The target is a response regulator from the Rhizobium/Agrobacterium group. Its site is a largely hydrophobic helical surface, bordered by acidic residues, a strand edge and loops. The binder is a helical miniprotein of 92 residues. Every structure and outcome described here is computed, not measured.

Target sequence: MEKLRILLAEDEPLISIFFAELLVEMGYEVCAIEVTEDAAVEAATRLKPDLLIVDRHLKQGSGIVAVARILKEGPVSYIFMTGDRLVREEVPANAIILQKPFLDADVDQAIHAAMQAAGRPF

Starting binder sequence: NKELSSSELIDEILEEAIRGENVNPEDFRELFRLMREARKKGMSAEEFVKKHKKFIKKVLNVDGENKKDAFARLFYFFDPSLSPEDLEKLLQ

This is the structural model for those sequences.
Amino acid sequence: MEKLRILLAEDEPLISIFFAELLVEMGYEVCAIEVTEDAAVEAATRLKPDLLIVDRHLKQGSGIVAVARILKEGPVSYIFMTGDRLVREEVPANAIILQKPFLDADVDQAIHAAMQAAGRPF
Amino acid sequence: NKELSSSELIDEILEEAIRGENVNPEDFRELFRLMREARKKGMSAEEFVKKHKKFIKKVLNVDGENKKDAFARLFYFFDPSLSPEDLEKLLQ
Repeated sequence: MEKLRILLAEDEPLISIFFAELLVEMGYEVCAIEVTEDAAVEAATRLKPDLLIVDRHLKQGSGIVAVARILKEGPVSYIFMTGDRLVREEVPANAIILQKPFLDADVDQAIHAAMQAAGRPF
Repeated sequence: NKELSSSELIDEILEEAIRGENVNPEDFRELFRLMREARKKGMSAEEFVKKHKKFIKKVLNVDGENKKDAFARLFYFFDPSLSPEDLEKLLQ
């Protein structure tokens, strides 16, 4: 069985646990949960996830920079999470943004959009 | 460098997050499950806190020095309309 493998980059432990459990309940696999820019890049290189879901702000770094670094090593689907406004100037024009607060349906729609934009089956 | 299952990853994060705390990790997992169920029903964070007040206080040990900041961040993820001050009032 080939579930979509997600790397989650979120620096608040309780939020990361809550969200990871939500993703699992929705039928996805969480293959990594990282809290820093460098750790997210290292894990993505090692595990080659299908999808990155990253918070804009990380402990000791930026989710935006992490994704940019990972993309230099090959294509990968990604979603940015943020509670802030005015994120568009910092990200690619077509990037999928999951703006907090969001519903479960918003998460699923964002994942489908991110995977279809990259032309990746799931 | 091990590929852990989703469940193993979640368990490790939880264990590290509560290390040195006098809290039960299974109660945290149950709280998260209840929060997900409440989201599916469209329940507000205010309704959720009122409904599960005793359990929340047990899980976060809020009757003494509570973990207000961490809990507030979790509830912001659940429903950002609930301020930390409002949450504290509901838990009294």

Trial 1 combines p.Ala17Leu and p.Leu74Phe in the binder. Ala17, in helix 1, only grazes target Pro13, while Leu74, in helix 4, rests on target Leu14 and Phe18. The predicted effect is about neutral, and the starting design remains the current lead. Leu17 reaches target Pro13 and Leu14, and Phe74 adds target Ile15. The extra bulk appears to be tolerated without net benefit.

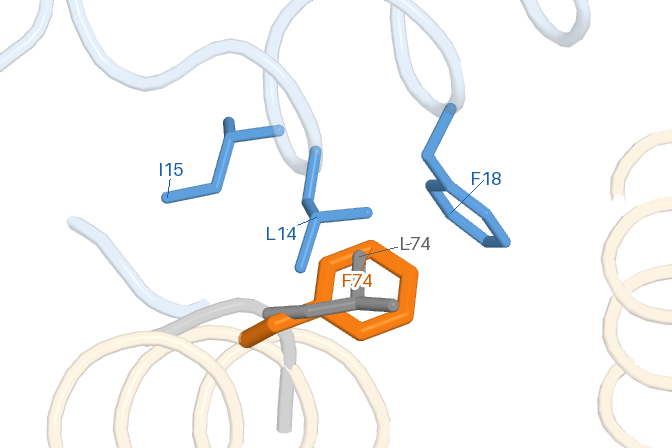
The p.Leu74Phe substitution beside target Leu14, Ile15 and Phe18, with the old side chain gray, the new one orange and target residues blue. Only one of the repeated predictions is pictured each time, with dashes for its possible hydrogen bonds; the text counts only contacts that most of the models share.

Trial 2 makes p.Ile13Ala in helix 1, where the isoleucine touches target Pro13, Ile17 and Ile33. Predicted affinity is higher, and this design becomes the current lead. Ala13 contacts only target Ile17 in this model. Fewer contacts do not themselves explain a gain, but a smaller side chain may let the helix settle more comfortably.

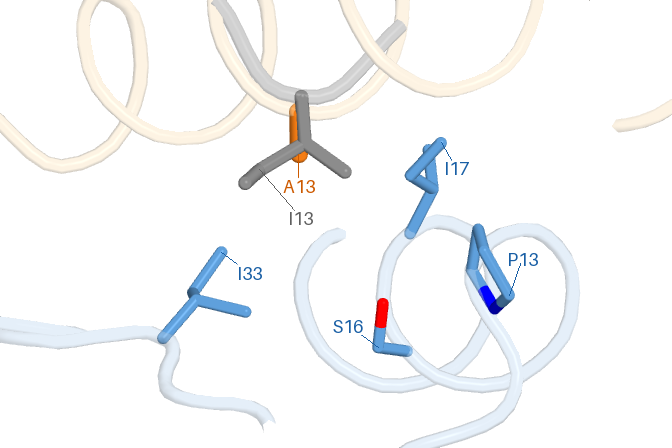
The p.Ile13Ala substitution with target Pro13, Ile17 and Ile33.

Trial 3 introduces p.Leu9Arg, also in helix 1, replacing a leucine that lies against target Cys31 and Ala32. The substitution is computed to be unfavorable and is dropped. Arg9 touches Cys31 and hydrogen-bonds to its backbone, but loses Ala32. A long, charged side chain probably suits this nonpolar spot less well than an aliphatic one.

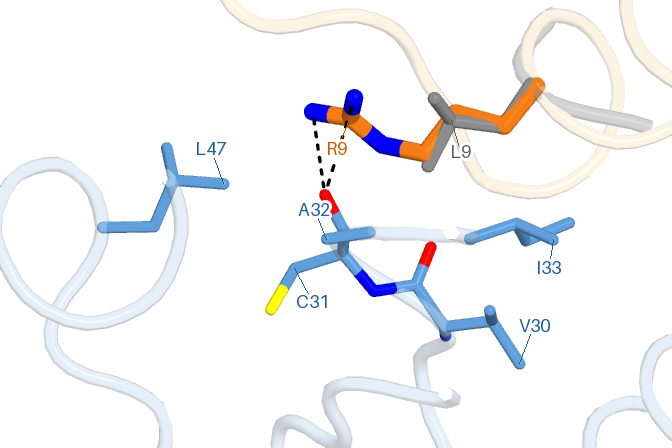
The p.Leu9Arg substitution near target Cys31, Ala32 and Ile33.

Trial 4 pairs p.Ser6Arg with p.Arg29Leu. Ser6, in helix 1, hydrogen-bonds to the backbone of target Val30, and Arg29, in helix 2, forms a salt bridge with target Glu21. The design ranks far worse and is discarded. Its placement on the target is too uncertain for new contacts to be assigned. Crowding at position 6 and loss of the charge pair are both plausible causes, which this trial cannot separate.

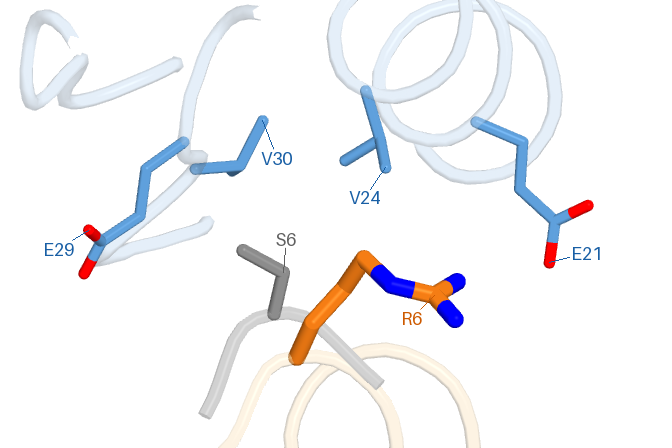
The p.Ser6Arg substitution with target Glu21, Val24, Glu29 and Val30.

Trial 5 tests p.Arg39Glu and p.Phe77Tyr. Arg39, in helix 2, pairs with target Asp104 and hydrogen-bonds to the backbone of target Phe102. Phe77, in helix 4, sits against target Ile15, Phe18 and Phe102. Predicted affinity is much lower, so neither is kept. Glu39 places a negative charge near Asp104, Tyr77 retains only Phe102, and binder Arg36 separates from target Glu21. Charge repulsion and reduced hydrophobic contact may both contribute.

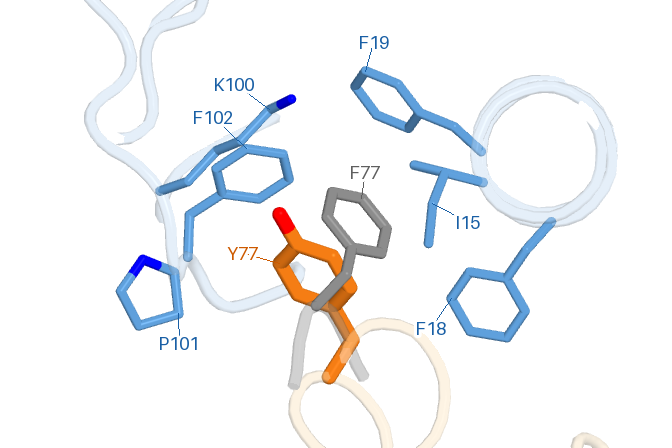
The p.Phe77Tyr substitution among target Ile15, Phe18, Phe19 and Phe102.

Trial 6 applies p.Leu9Val and p.Asn66Arg. Leu9 touches target Cys31 and Ala32, whereas Asn66, in helix 4, has no persistent contact with the target. The pair is predicted to stabilize the complex, and both enter the current lead. Val9 keeps the leucine's partners and adds target Ile33, while Arg66 makes no lasting contact. A compact nonpolar side chain may fit the strand more closely, although an indirect contribution from Arg66 cannot be excluded.

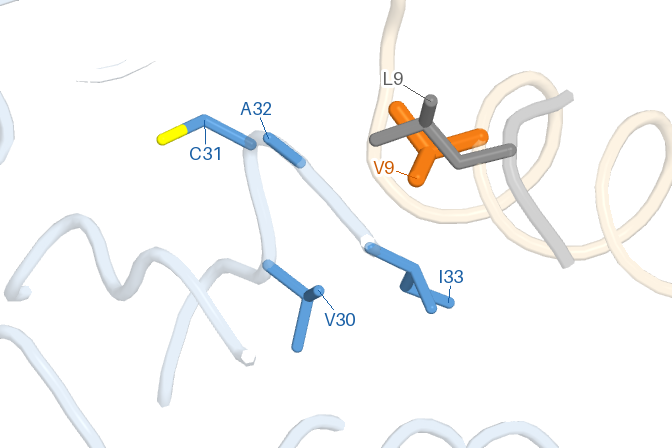
The p.Leu9Val substitution alongside target Cys31, Ala32 and Ile33.

Trial 7 makes p.Phe77Tyr alone. In the current lead, Phe77 nestles among target Ile15, Phe18, Phe19 and Phe102. The predicted effect is negative, and phenylalanine stays. Tyr77 keeps Ile15, touches target Pro101 and hydrogen-bonds to target Lys100, but leaves the aromatic residues. Binder Met35 also loses target Phe18. The hydroxyl likely draws the ring out of its hydrophobic setting, at a cost the hydrogen bond does not repay.

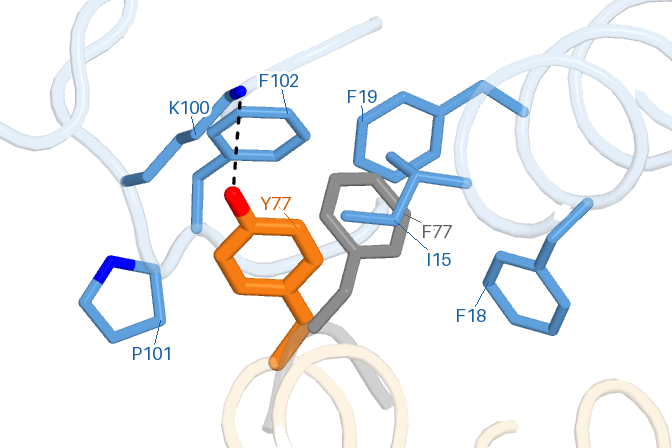
The p.Phe77Tyr substitution with target Ile15, Phe18, Phe19, Lys100, Pro101 and Phe102.

Trial 8 combines p.Asp63Ser in helix 3 with p.Tyr76Gln in helix 4. Neither original residue touches the target consistently. The design ranks better, and both substitutions are carried forward. The new residues also lack stable contacts, so direct interactions do not explain the result. Binder Arg73 loses its salt bridge to target Glu12, and in the new lead it pairs with target Glu10 and Asp11.

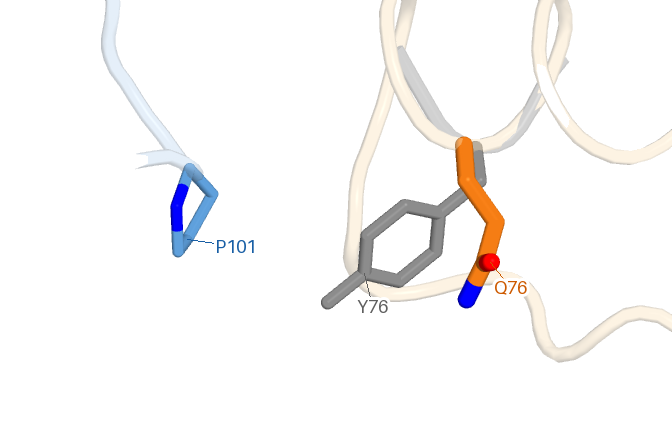
The p.Tyr76Gln substitution shown with target Pro101.

Trial 9 introduces p.Arg73Glu in helix 4, where the arginine forms those salt bridges and leans against target Glu12. This is predicted to destabilize the complex and is not retained. Glu73 touches target Ile15 but lies near the like charges of Glu10 and Glu12. The probable cost is the loss of a positive partner for this acidic patch, with repulsion perhaps adding to it.

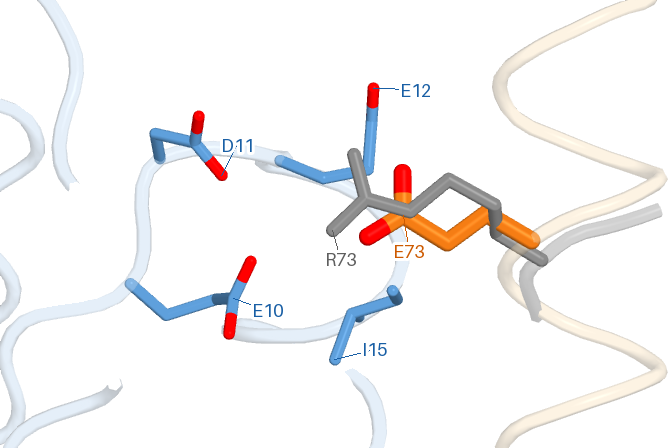
The p.Arg73Glu substitution beside target Glu10, Asp11, Glu12 and Ile15.

Trial 10 joins p.Leu74Ile to p.Phe77Tyr. Leu74 contacts target Leu14 and Phe18, and Phe77 occupies the cluster of target Ile15, Phe18, Phe19 and Phe102. Predicted affinity is lower, leaving the current lead unchanged. Ile74 exchanges Phe18 for Ile15, and Tyr77 touches only target Lys100. Since tyrosine alone is already computed to be unfavorable, the isoleucine's own effect is unresolved.

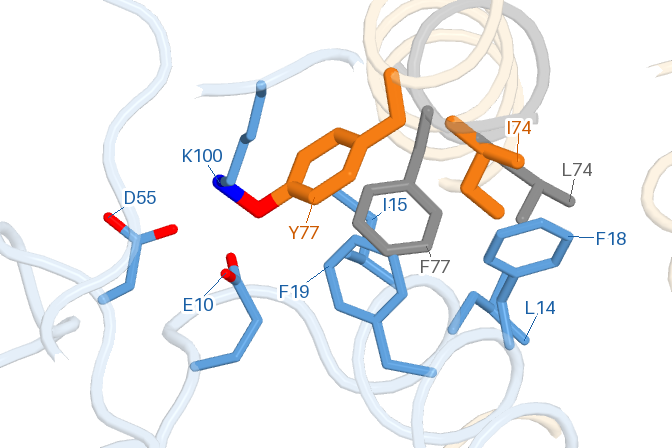
The p.Phe77Tyr and p.Leu74Ile substitutions with target Leu14, Ile15, Phe18, Phe19 and Lys100.

Trial 11 tests p.Arg36Thr in helix 2. Arg36 lies across target Phe18, Glu21 and Leu22 and forms salt bridges with Glu21 and target Glu25. Predicted affinity is essentially unchanged, and the current lead keeps arginine. Thr36 touches only Glu25, while binder Arg39 gains Leu22 and binder Phe78 gains Phe18. These neighbors may compensate, and salt bridges exposed to water often contribute little net energy.

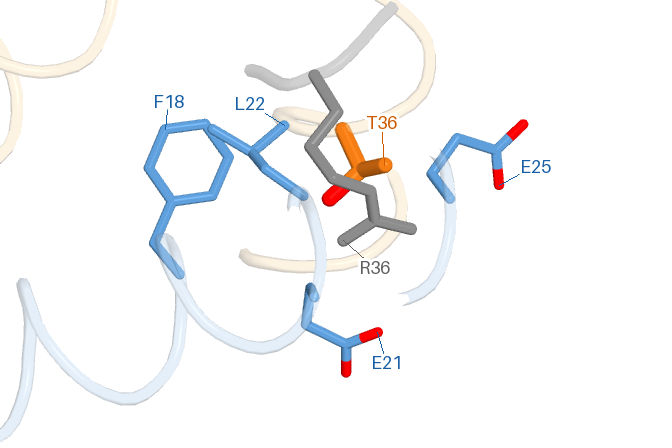
The p.Arg36Thr substitution facing target Phe18, Glu21, Leu22 and Glu25.

Trial 12 combines p.Arg73Glu and p.Phe77Tyr, replacing the arginine paired with target Glu10 and Asp11 and the phenylalanine in the hydrophobic cluster. The combination is computed to be unfavorable and is set aside. Glu73 touches target Ile15 and finds a salt bridge with target Lys100, while Tyr77 contacts only target Phe102. The new charge pair apparently cannot replace the interactions given up.

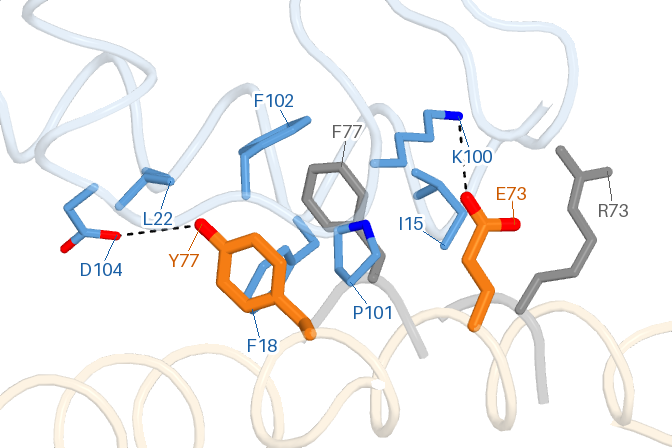
The p.Phe77Tyr and p.Arg73Glu substitutions with target Ile15, Phe18, Lys100 and Phe102.

Trial 13 pairs p.Lys2Asn with p.Arg73Glu. Lys2, in the N-terminal loop, has no regular target partner, while Arg73 engages target Glu10, Asp11 and Glu12. The design ranks worse, and neither substitution is adopted. Asn2 makes no stable contact, Glu73 touches only target Ile15, and binder Leu74 loses target Leu14. No close like-charge pairing appears here, which suggests that the missing arginine interactions matter even without direct repulsion.

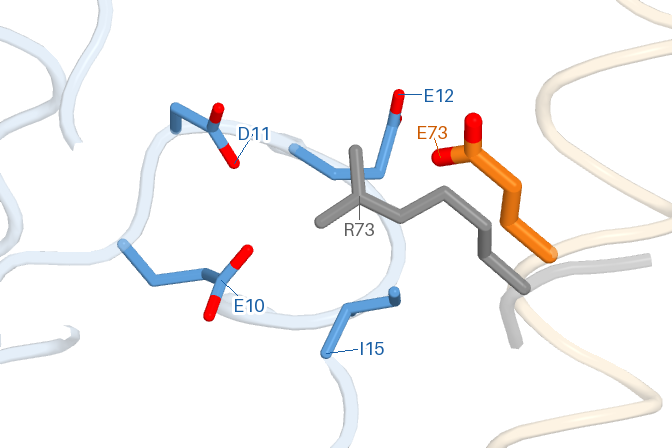
The p.Arg73Glu substitution near target Glu10, Asp11, Glu12 and Ile15.

Trial 14 makes p.Ala70Gln and p.Leu74Val in helix 4. Both original residues touch target Leu14, and Leu74 also meets target Phe18. The predicted effect is negative, so the current lead stands. Gln70 adds target Pro13 and a hydrogen bond to the Leu14 backbone, and Val74 adds target Ile15. However, binder Arg73 trades its salt bridges with target Glu10 and Asp11 for one with Glu12. That rearrangement may outweigh the added contacts, though neither substitution is isolated.

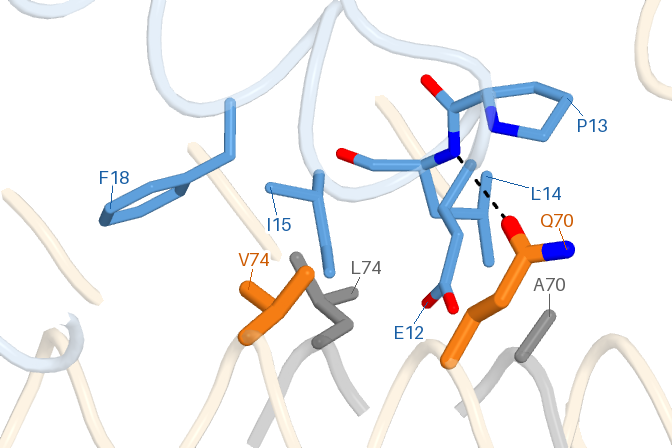
The p.Leu74Val and p.Ala70Gln substitutions with target Glu12, Pro13, Leu14, Ile15 and Phe18.

Trial 15 applies p.Phe77Tyr alone to the current lead, which now includes Ser63 and Gln76. Phe77 still contacts target Ile15, Phe18, Phe19 and Phe102. Predicted affinity is again lower, and the substitution is rejected. Tyr77 touches target Lys100 and Phe102 only. Every tyrosine variant lacks contact between this ring and Phe18 or Phe19, consistent with a pocket that accommodates a hydroxyl poorly.

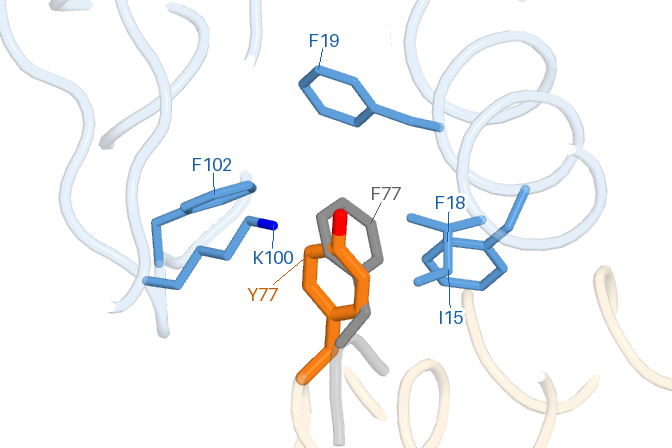
The p.Phe77Tyr substitution amid target Ile15, Phe18, Phe19, Lys100 and Phe102.

Trial 16 tests p.Ala13Val with p.Phe32Ala. In the current lead, Ala13 touches target Ile17 and Ile33, and Phe32, in helix 2, spans target Ile17, Phe18 and Glu21. The pair is predicted to destabilize the complex strongly and is not kept. Val13 adds target Pro13, while Ala32 retains only Phe18. Removing the ring probably leaves a central gap, but valine may also restore the crowding suspected with isoleucine.

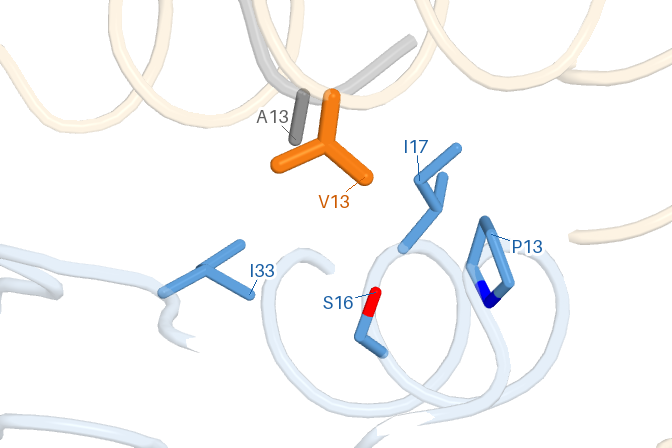
The p.Ala13Val substitution with target Pro13, Ile17 and Ile33.

The best design overall comes from trial 8 and carries p.Leu9Val, p.Ile13Ala, p.Asp63Ser, p.Asn66Arg and p.Tyr76Gln. It ranks far better than the starting design, and its interface is predicted with confidence.

Final binder sequence: NKELSSSEVIDEALEEAIRGENVNPEDFRELFRLMREARKKGMSAEEFVKKHKKFIKKVLNVSGERKKDAFARLFQFFDPSLSPEDLEKLLQ

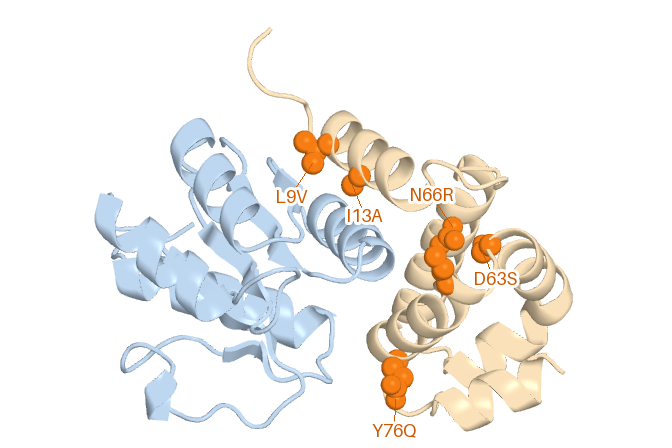
The whole final complex, with the target pale blue, the binder pale orange and the side chains that differ from the start as orange spheres.

For this target, the predictions favor a hydrophobic center with positive charges around it. Binder Phe28, Phe32, Met35, Ala70, Phe71 and Leu74 cover target Leu14, Ile17 and Phe18, and binder Phe77 extends this surface to target Ile15, Phe19 and Phe102. Position 77 prefers phenylalanine to tyrosine, and position 32 probably needs a large nonpolar side chain. Along helix 1, compact residues are favored: alanine at 13, probably valine at 9, and possibly serine at 6 for its hydrogen bond to the target backbone.

At the rim, the predictions favor arginine at binder position 73, facing target Glu10 and Asp11, and probably at 39, facing target Asp104, whereas Arg36 appears replaceable. They argue against acidic residues opposite these acidic patches, arginine at 9, isoleucine at 13, and new polar contacts obtained at the expense of hydrophobic packing.